The starting design is a nanobody set against a barstar (barnase inhibitor) domain-containing protein from Streptomyces. Every structure here is modelled, and every verdict on binding is a prediction drawn from that model, not a measurement.

Target sequence: MQTSTHSIRPLSASETVPASAKEILGTRCRTNIDLYAEWASVLGFPAWFGHNWTAFEDCLRTLADGSGPVTIVLRNAALLLEDEGPRELGVFLDILESNAFGLLLLDDSACDLGRLARRVTAAGFSLSALAEG

Starting nanobody: QVQLQESGGGLVQPGGSLRLSCAASGDISTILRVGWYRQSPGKQRELVATILYQDYAGHVYSVKGRFTISRENAKNAWYLQMNSLKPEDTGVYYCHARLLGSRDSWGQGTQVTVSS

A model of the two together, with the target as the first chain:
Amino acid sequence: MQTSTHSIRPLSASETVPASAKEILGTRCRTNIDLYAEWASVLGFPAWFGHNWTAFEDCLRTLADGSGPVTIVLRNAALLLEDEGPRELGVFLDILESNAFGLLLLDDSACDLGRLARRVTAAGFSLSALAEG
Amino acid sequence: QVQLQESGGGLVQPGGSLRLSCAASGDISTILRVGWYRQSPGKQRELVATILYQDYAGHVYSVKGRFTISRENAKNAWYLQMNSLKPEDTGVYYCHARLLGSRDSWGQGTQVTVSS
Repeated sequence: MQTSTHSIRPLSASETVPASAKEILGTRCRTNIDLYAEWASVLGFPAWFGHNWTAFEDCLRTLADGSGPVTIVLRNAALLLEDEGPRELGVFLDILESNAFGLLLLDDSACDLGRLARRVTAAGFSLSALAEG
Repeated sequence: QVQLQESGGGLVQPGGSLRLSCAASGDISTILRVGWYRQSPGKQRELVATILYQDYAGHVYSVKGRFTISRENAKNAWYLQMNSLKPEDTGVYYCHARLLGSRDSWGQGTQVTVSS
């Protein structure tokens, strides 16, 4: 299995959270508005950040240009955009994929990660393609 | 289904400008991202510019070097403004939409020729 710095996948049982990873709380990412605030706080987006997907992508791209690849650990990952429809999840995933951002998914319940995986598939993304990066 | 129609290609002298247009019809709500690709003779199709497709009103643009991509949500349209054109910009330009479900829609292409 080939692991890259921009894969979107669960953290395996044999892995530890990388020291360089930024930790995002899924409990704070249930809606797009909450997600914007949590990511801005954790990743240090500027105060003028506009709280929309276009601004979110611009800030992520700027961060990557300034510091190189960023790997993010999402705790309570099953809650990611849980209160939004598949279009919002699709836009989020498209942004990460298009800009080569990695996302390591953590949740205490394998059943809950299974529910997220079904939502990802329903949004039209291939789980194996995302995991390969 | 989403159908895309390009317009605005043609012949232009070096240093000139062109504006390409793309109009979308069909299941507009499935569009996630829009953009433009080009294919020069003997080369693979390459990305020129992209921009997210959002539901809020207004005109949004992004600058990529000599080119500016913009969209006009009220018309379900996006544009590529190409300035300071060079002979190496010659090729077929395709509008593109990335759709929910990892699907893509492509226009049929419009020829841009930069020649003295």

Numbering is sequential along each chain and follows no antibody scheme. The nanobody meets a largely helical surface. In CDR1, Ser29 and Ile31 make backbone hydrogen bonds to target Arg87, while Arg33 pairs with target Glu57 and Asp94. Leu52 of CDR2 rests on target Trp53, Glu57 and Ile95. In CDR3, Arg98 pairs with target Asp94 and Glu97, and Leu100, Gly101 and Ser102 lie along target Ala123 and Gly124. Each round mutates the incumbent, the best design so far, and is judged against it.

## Round 1: position 29

Serine 29, whose backbone hydrogen-bonds to target Arg87, changes to aspartate. The calculation strongly favors the mutation, and it is carried forward. Asp29 keeps that bond and adds a salt bridge to Arg87. The binder's Ile28 also bonds to Arg87, and its Leu32 settles on target Gly90 and Val91. Complementary charge and a better-seated CDR1 may both contribute.

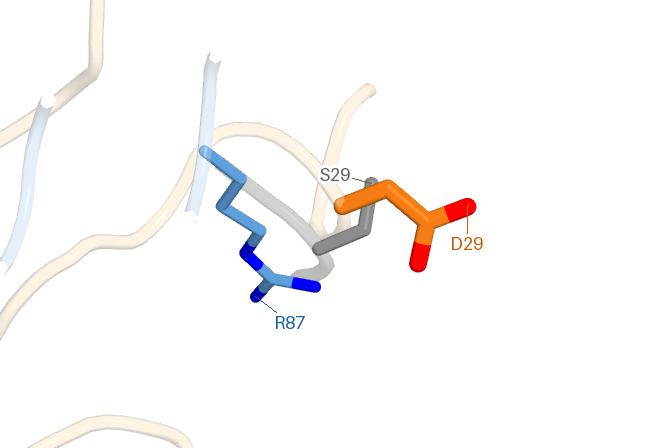
Serine 29 to aspartate beside target Arg87, with the old side chain gray, the new one orange and the target blue. Only one of the repeated predictions is pictured each time, with dashes for its possible hydrogen bonds; only those that persist from model to model count as bonds in the text.

## Round 2: position 100

Leucine 100, lying against target Pro86 and Ala123, becomes tyrosine. The variant ranks far worse and is dropped. Tyr100 contacts Arg87 and Ala123 but leaves Pro86, and binder Leu32, Tyr53 and Gln54 all lose contacts. In this setting the larger ring seems to disturb neighboring loops.

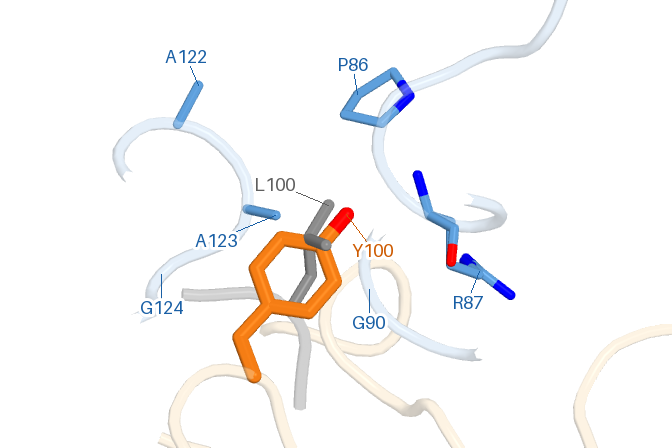
Leucine 100 to tyrosine, with target Pro86, Arg87 and Ala123.

## Round 3: positions 55, 59 and 100

Aspartate 55 changes to histidine, histidine 59 to tryptophan, and leucine 100 to glutamine. The original residues hydrogen-bond to target Thr54, touch target Arg61, and cover target Pro86 and Ala123, respectively. A large loss is predicted, so the incumbent stays. The variant has no reliable modelled pose, and no single mutation can be blamed.

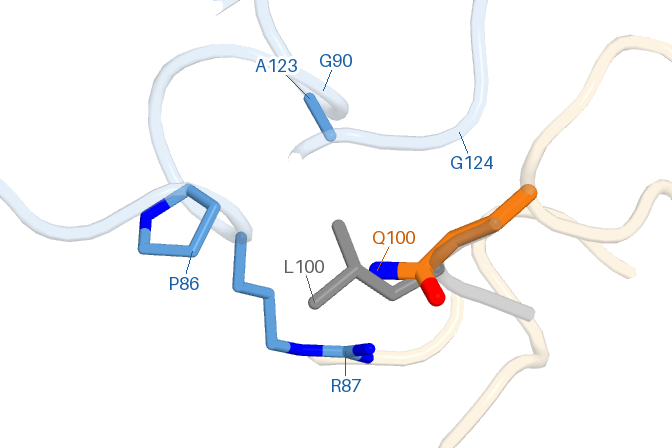
Leucine 100 to glutamine, with target Pro86, Arg87 and Ala123.

## Round 4: position 56

Tyrosine 56 in CDR2, which has no lasting contact with the target, becomes lysine. The two rank about level, and tyrosine is kept. Lysine finds no steady partner either. Binder Arg98 gains contact with target Phe125 while the Asp29 salt bridge disappears, a hint that the bridge alone may not explain round 1.

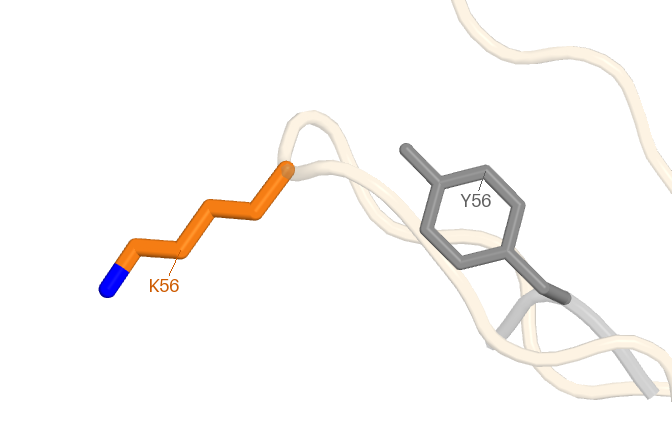
Tyrosine 56 to lysine, with the old binder laid onto the new pose and no target residue near enough to draw.

## Round 5: position 100

Leucine 100, on target Pro86 and Ala123, changes to isoleucine. This is predicted to impair binding severely and is discarded. Ile100 touches Ala123 and Gly124 but misses Pro86, and binder Gly101 loses its backbone bond to Ala123. The two side chains are equal in size, so branching next to the backbone is the likely difficulty.

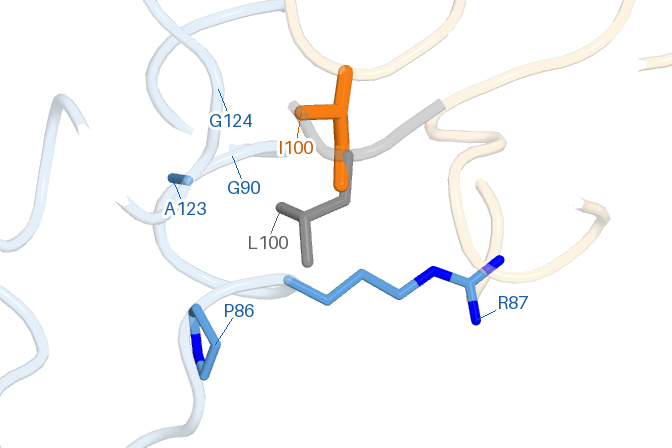
Leucine 100 to isoleucine, with target Pro86, Ala123 and Gly124.

## Round 6: position 53

Tyrosine 53 in CDR2 becomes arginine. The tyrosine leans on target Arg87 and Val91 and hydrogen-bonds to Glu88. The variant underperforms badly in silico and is set aside. Arg53 gives up those contacts and places a positive charge near Arg87, which also loses its bond to binder Ile28. Repulsion and lost packing are plausible causes.

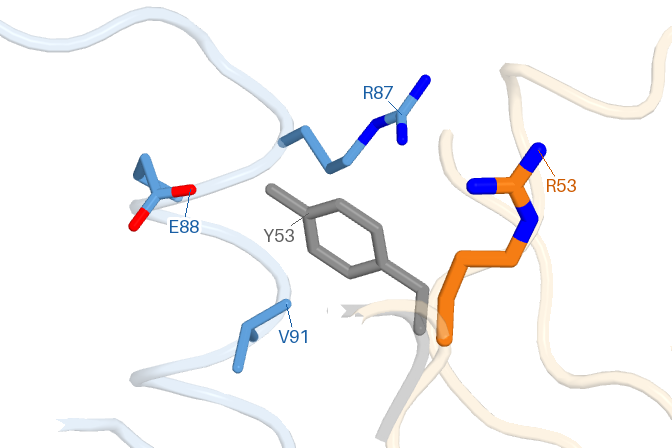
Tyrosine 53 to arginine, with target Arg87, Glu88 and Val91.

## Round 7: position 33

Arginine 33 changes to tyrosine. The arginine forms salt bridges with target Glu57 and Asp94, though it also lies near the positive target Arg61. The calculation strongly disfavors the mutation, and arginine stays. No dependable pose emerges, probably because a neutral ring cannot replace a cation between acidic side chains.

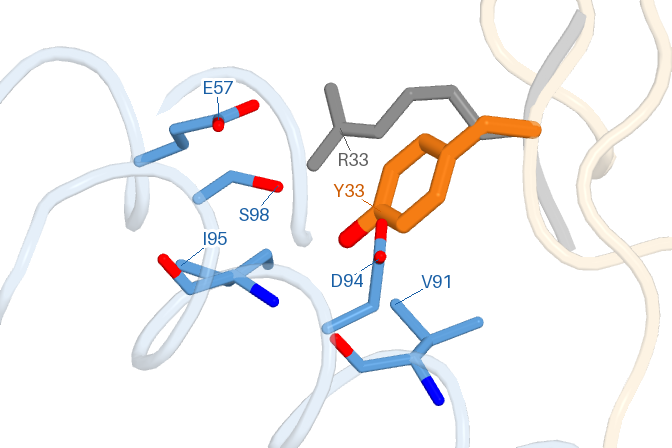
Arginine 33 to tyrosine, laid onto the earlier design's pose, with target Glu57 and Asp94.

## Round 8: position 54

Glutamine 54 in CDR2, which rests on target Trp53, becomes glycine. Predicted binding is essentially unchanged, and the incumbent stands. Gly54 makes no steady contact, suggesting that the glutamine side chain contributes little here.

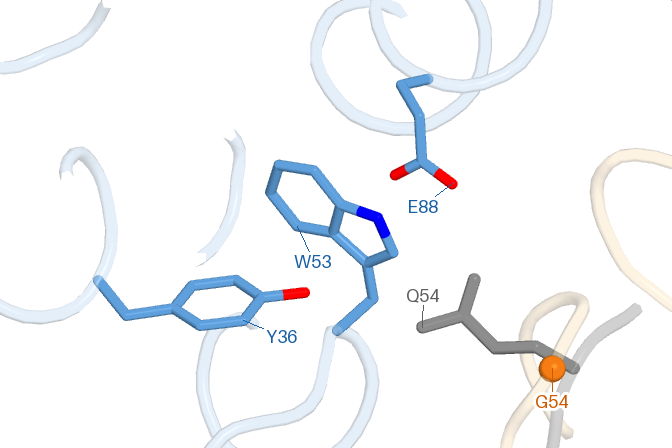
Glutamine 54 to glycine, with target Trp53 and Glu88.

## Round 9: positions 52, 100 and 102

Leucine 52 changes to alanine, leucine 100 to tyrosine, and serine 102 to glycine. Leu52 touches target Trp53, Val91 and Ile95, Leu100 touches target Pro86 and Ala123, and Ser102 lies on target Gly124 and bonds to its backbone. The combination ranks better, and all three mutations enter the incumbent.

Ala52 retains only Ile95, and Gly102 merely brushes the target, but Tyr100 now spans Pro86, Arg87, Ala122 and Ala123. Binder Arg33 and Arg98 gain packing, while binder Tyr53 and Asp55 lose hydrogen bonds. The same tyrosine ranked far worse alone, so the smaller residues may let it settle differently. The gain can be credited only to the set.

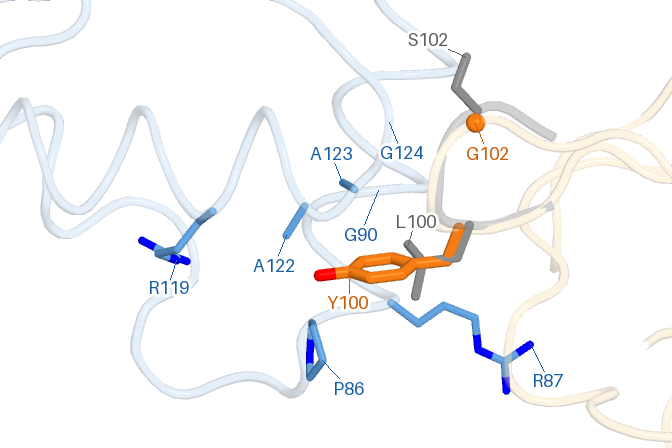
Leucine 100 to tyrosine and serine 102 to glycine, with target Pro86, Arg87, Ala122, Ala123 and Gly124.

## Round 10: position 101

Glycine 101, joined backbone to backbone with target Ala123, becomes serine. The result is a large predicted loss, and glycine remains. Ser101 only grazes the target, the backbone bond is gone, and binder Tyr100 slips off Ala122. This close approach may need glycine's small size or conformational freedom.

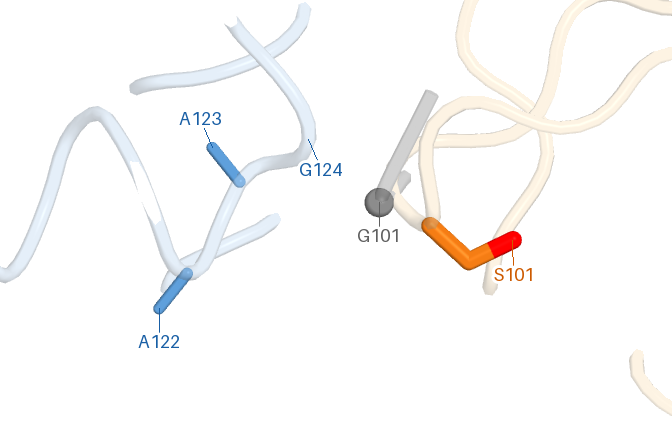
Glycine 101 to serine, with target Ala122, Ala123 and Gly124.

## Round 11: position 100

Tyrosine 100, covering target Pro86, Arg87, Ala122 and Ala123, changes to aspartate. The variant ranks far worse and is not kept. The model cannot place it with confidence. Although Arg87 is close, a short charged side chain is probably a poor cover for proline and alanines.

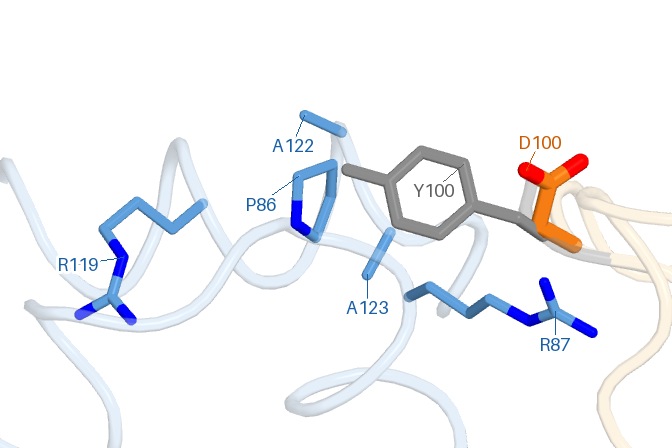
Tyrosine 100 to aspartate, with target Pro86, Arg87, Ala122 and Ala123.

## Round 12: positions 31, 32 and 100

Isoleucine 31 becomes glutamine, leucine 32 valine, and tyrosine 100 glycine. Ile31 makes a backbone bond to target Arg87, Leu32 nestles among target Arg87, Gly90, Val91 and Phe125, and Tyr100 covers the patch from Pro86 to Ala123. The calculation heavily disfavors the set, leaving the incumbent in place. No trustworthy pose is found. Lost nonpolar bulk is a reasonable suspect, but the mutations cannot be separated.

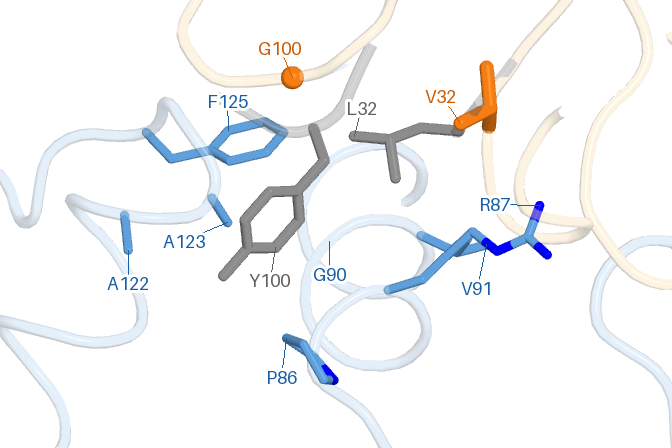
Leucine 32 to valine and tyrosine 100 to glycine, laid onto the earlier design's pose, with target Pro86, Arg87, Val91 and Phe125.

## Round 13: position 32

Leucine 32, seated against target Arg87, Gly90, Val91 and Phe125, changes to tryptophan. The mutation is predicted to impair binding greatly and is rejected. The pose becomes uncertain. The hollow over Gly90 presumably accommodates leucine but not an indole ring.

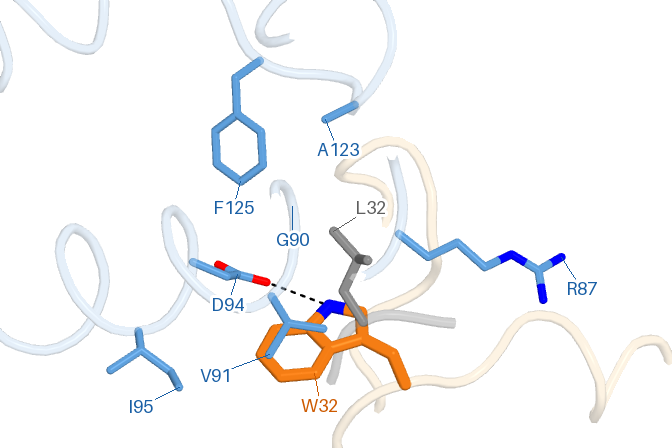
Leucine 32 to tryptophan, with target Arg87, Gly90, Val91 and Phe125.

## Round 14: position 100

Tyrosine 100, on target Pro86, Arg87, Ala122 and Ala123, becomes arginine. The variant underperforms by a wide margin in silico, so tyrosine stays. Arg100 bonds to the Ala122 backbone and touches Ala123, but abandons Pro86 and Arg87. The binder shifts, and its Ala52 leaves target Ile95. A new hydrogen bond apparently cannot replace the ring's broad packing.

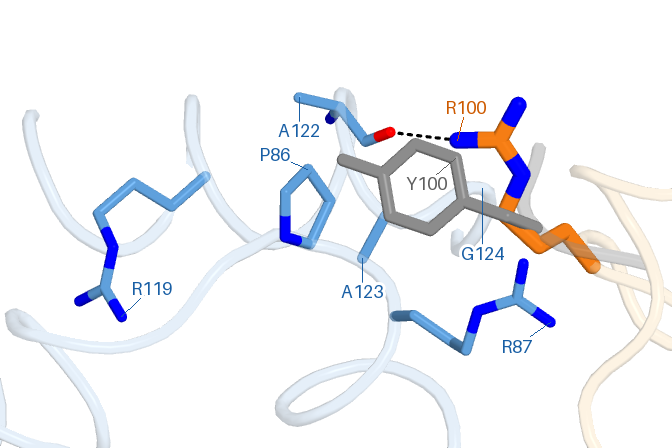
Tyrosine 100 to arginine, with target Pro86, Arg87, Ala122 and Ala123.

## Round 15: position 54

Glutamine 54 changes to threonine. In the current incumbent, the glutamine rests on target Trp53 and hydrogen-bonds to target Thr54. The calculation favors the mutation, and it is carried forward. The threonine keeps only the Trp53 contact, but binder Ala52 gains a backbone bond to target Thr54, and binder Asp55 forms a salt bridge with target Arg87. The benefit may be indirect, with the branched side chain adjusting how CDR2 lies.

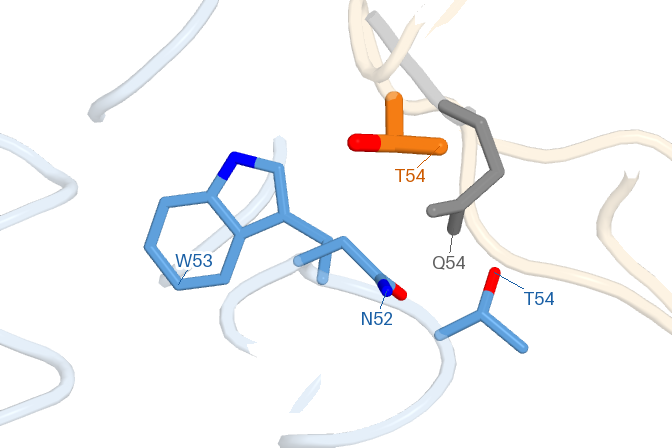
Glutamine 54 to threonine, with target Asn52, Trp53 and Thr54.

## Round 16: position 100

Tyrosine 100, still spanning target Pro86, Arg87, Ala122 and Ala123, becomes threonine. A large predicted loss follows, and the incumbent holds. Thr100 scarcely reaches Ala123 and Gly124, the pose moves, and binder Leu32 comes off Arg87. Threonine is probably too short to bridge the patch.

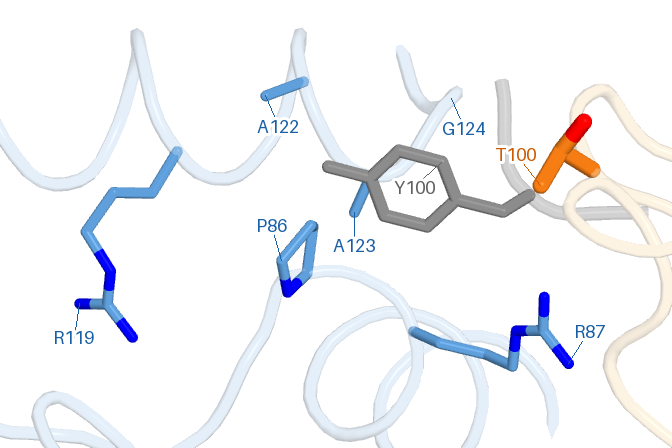
Tyrosine 100 to threonine, with target Pro86, Arg87, Ala123 and Gly124.

## What the target asks of a binder

The best design is the one from round 15, carrying Asp29, Ala52, Thr54, Tyr100 and Gly102. It ranks far better than the start, and its predicted interface is confident.

Final nanobody: QVQLQESGGGLVQPGGSLRLSCAASGDIDTILRVGWYRQSPGKQRELVATIAYTDYAGHVYSVKGRFTISRENAKNAWYLQMNSLKPEDTGVYYCHARLYGGRDSWGQGTQVTVSS

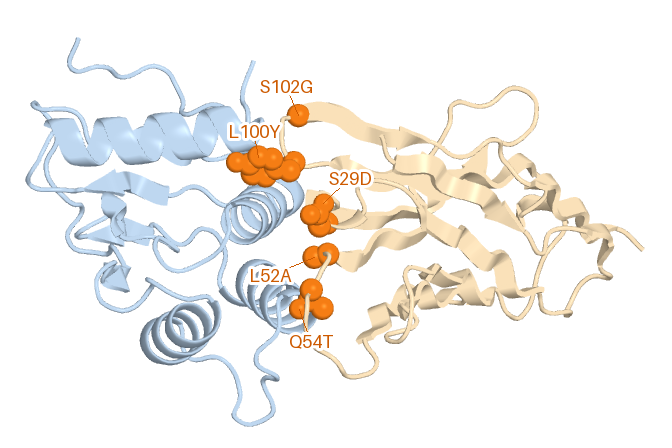
The final complex, with the target pale blue, the binder pale orange and the side chains that differ from the start as orange spheres.

The predictions favor surrounding target Arg87 with the backbone of binder residues 28, 29 and 31, the ring of Tyr53, and nearby acidic residues. Aspartate is preferred to serine at 29, although the final model's salt bridge comes from Asp55. The target's acidic Glu57, Asp94 and Glu97 are met by binder Arg33 and Arg98, the latter never varied.

Nonpolar contacts appear to depend on shape. Leucine at binder position 32 fits over target Gly90 and Val91. Position 100 does best when it reaches both target Pro86 and Ala123, as leucine does initially and tyrosine does alongside Ala52 and Gly102. Glycine at 101 preserves the backbone bond to Ala123. Positions 54 and 56 are more tolerant, with threonine preferred at 54.

The predictions argue against arginine at 53, tyrosine at 33, tryptophan at 32, serine at 101, and charged or beta-branched side chains at 100.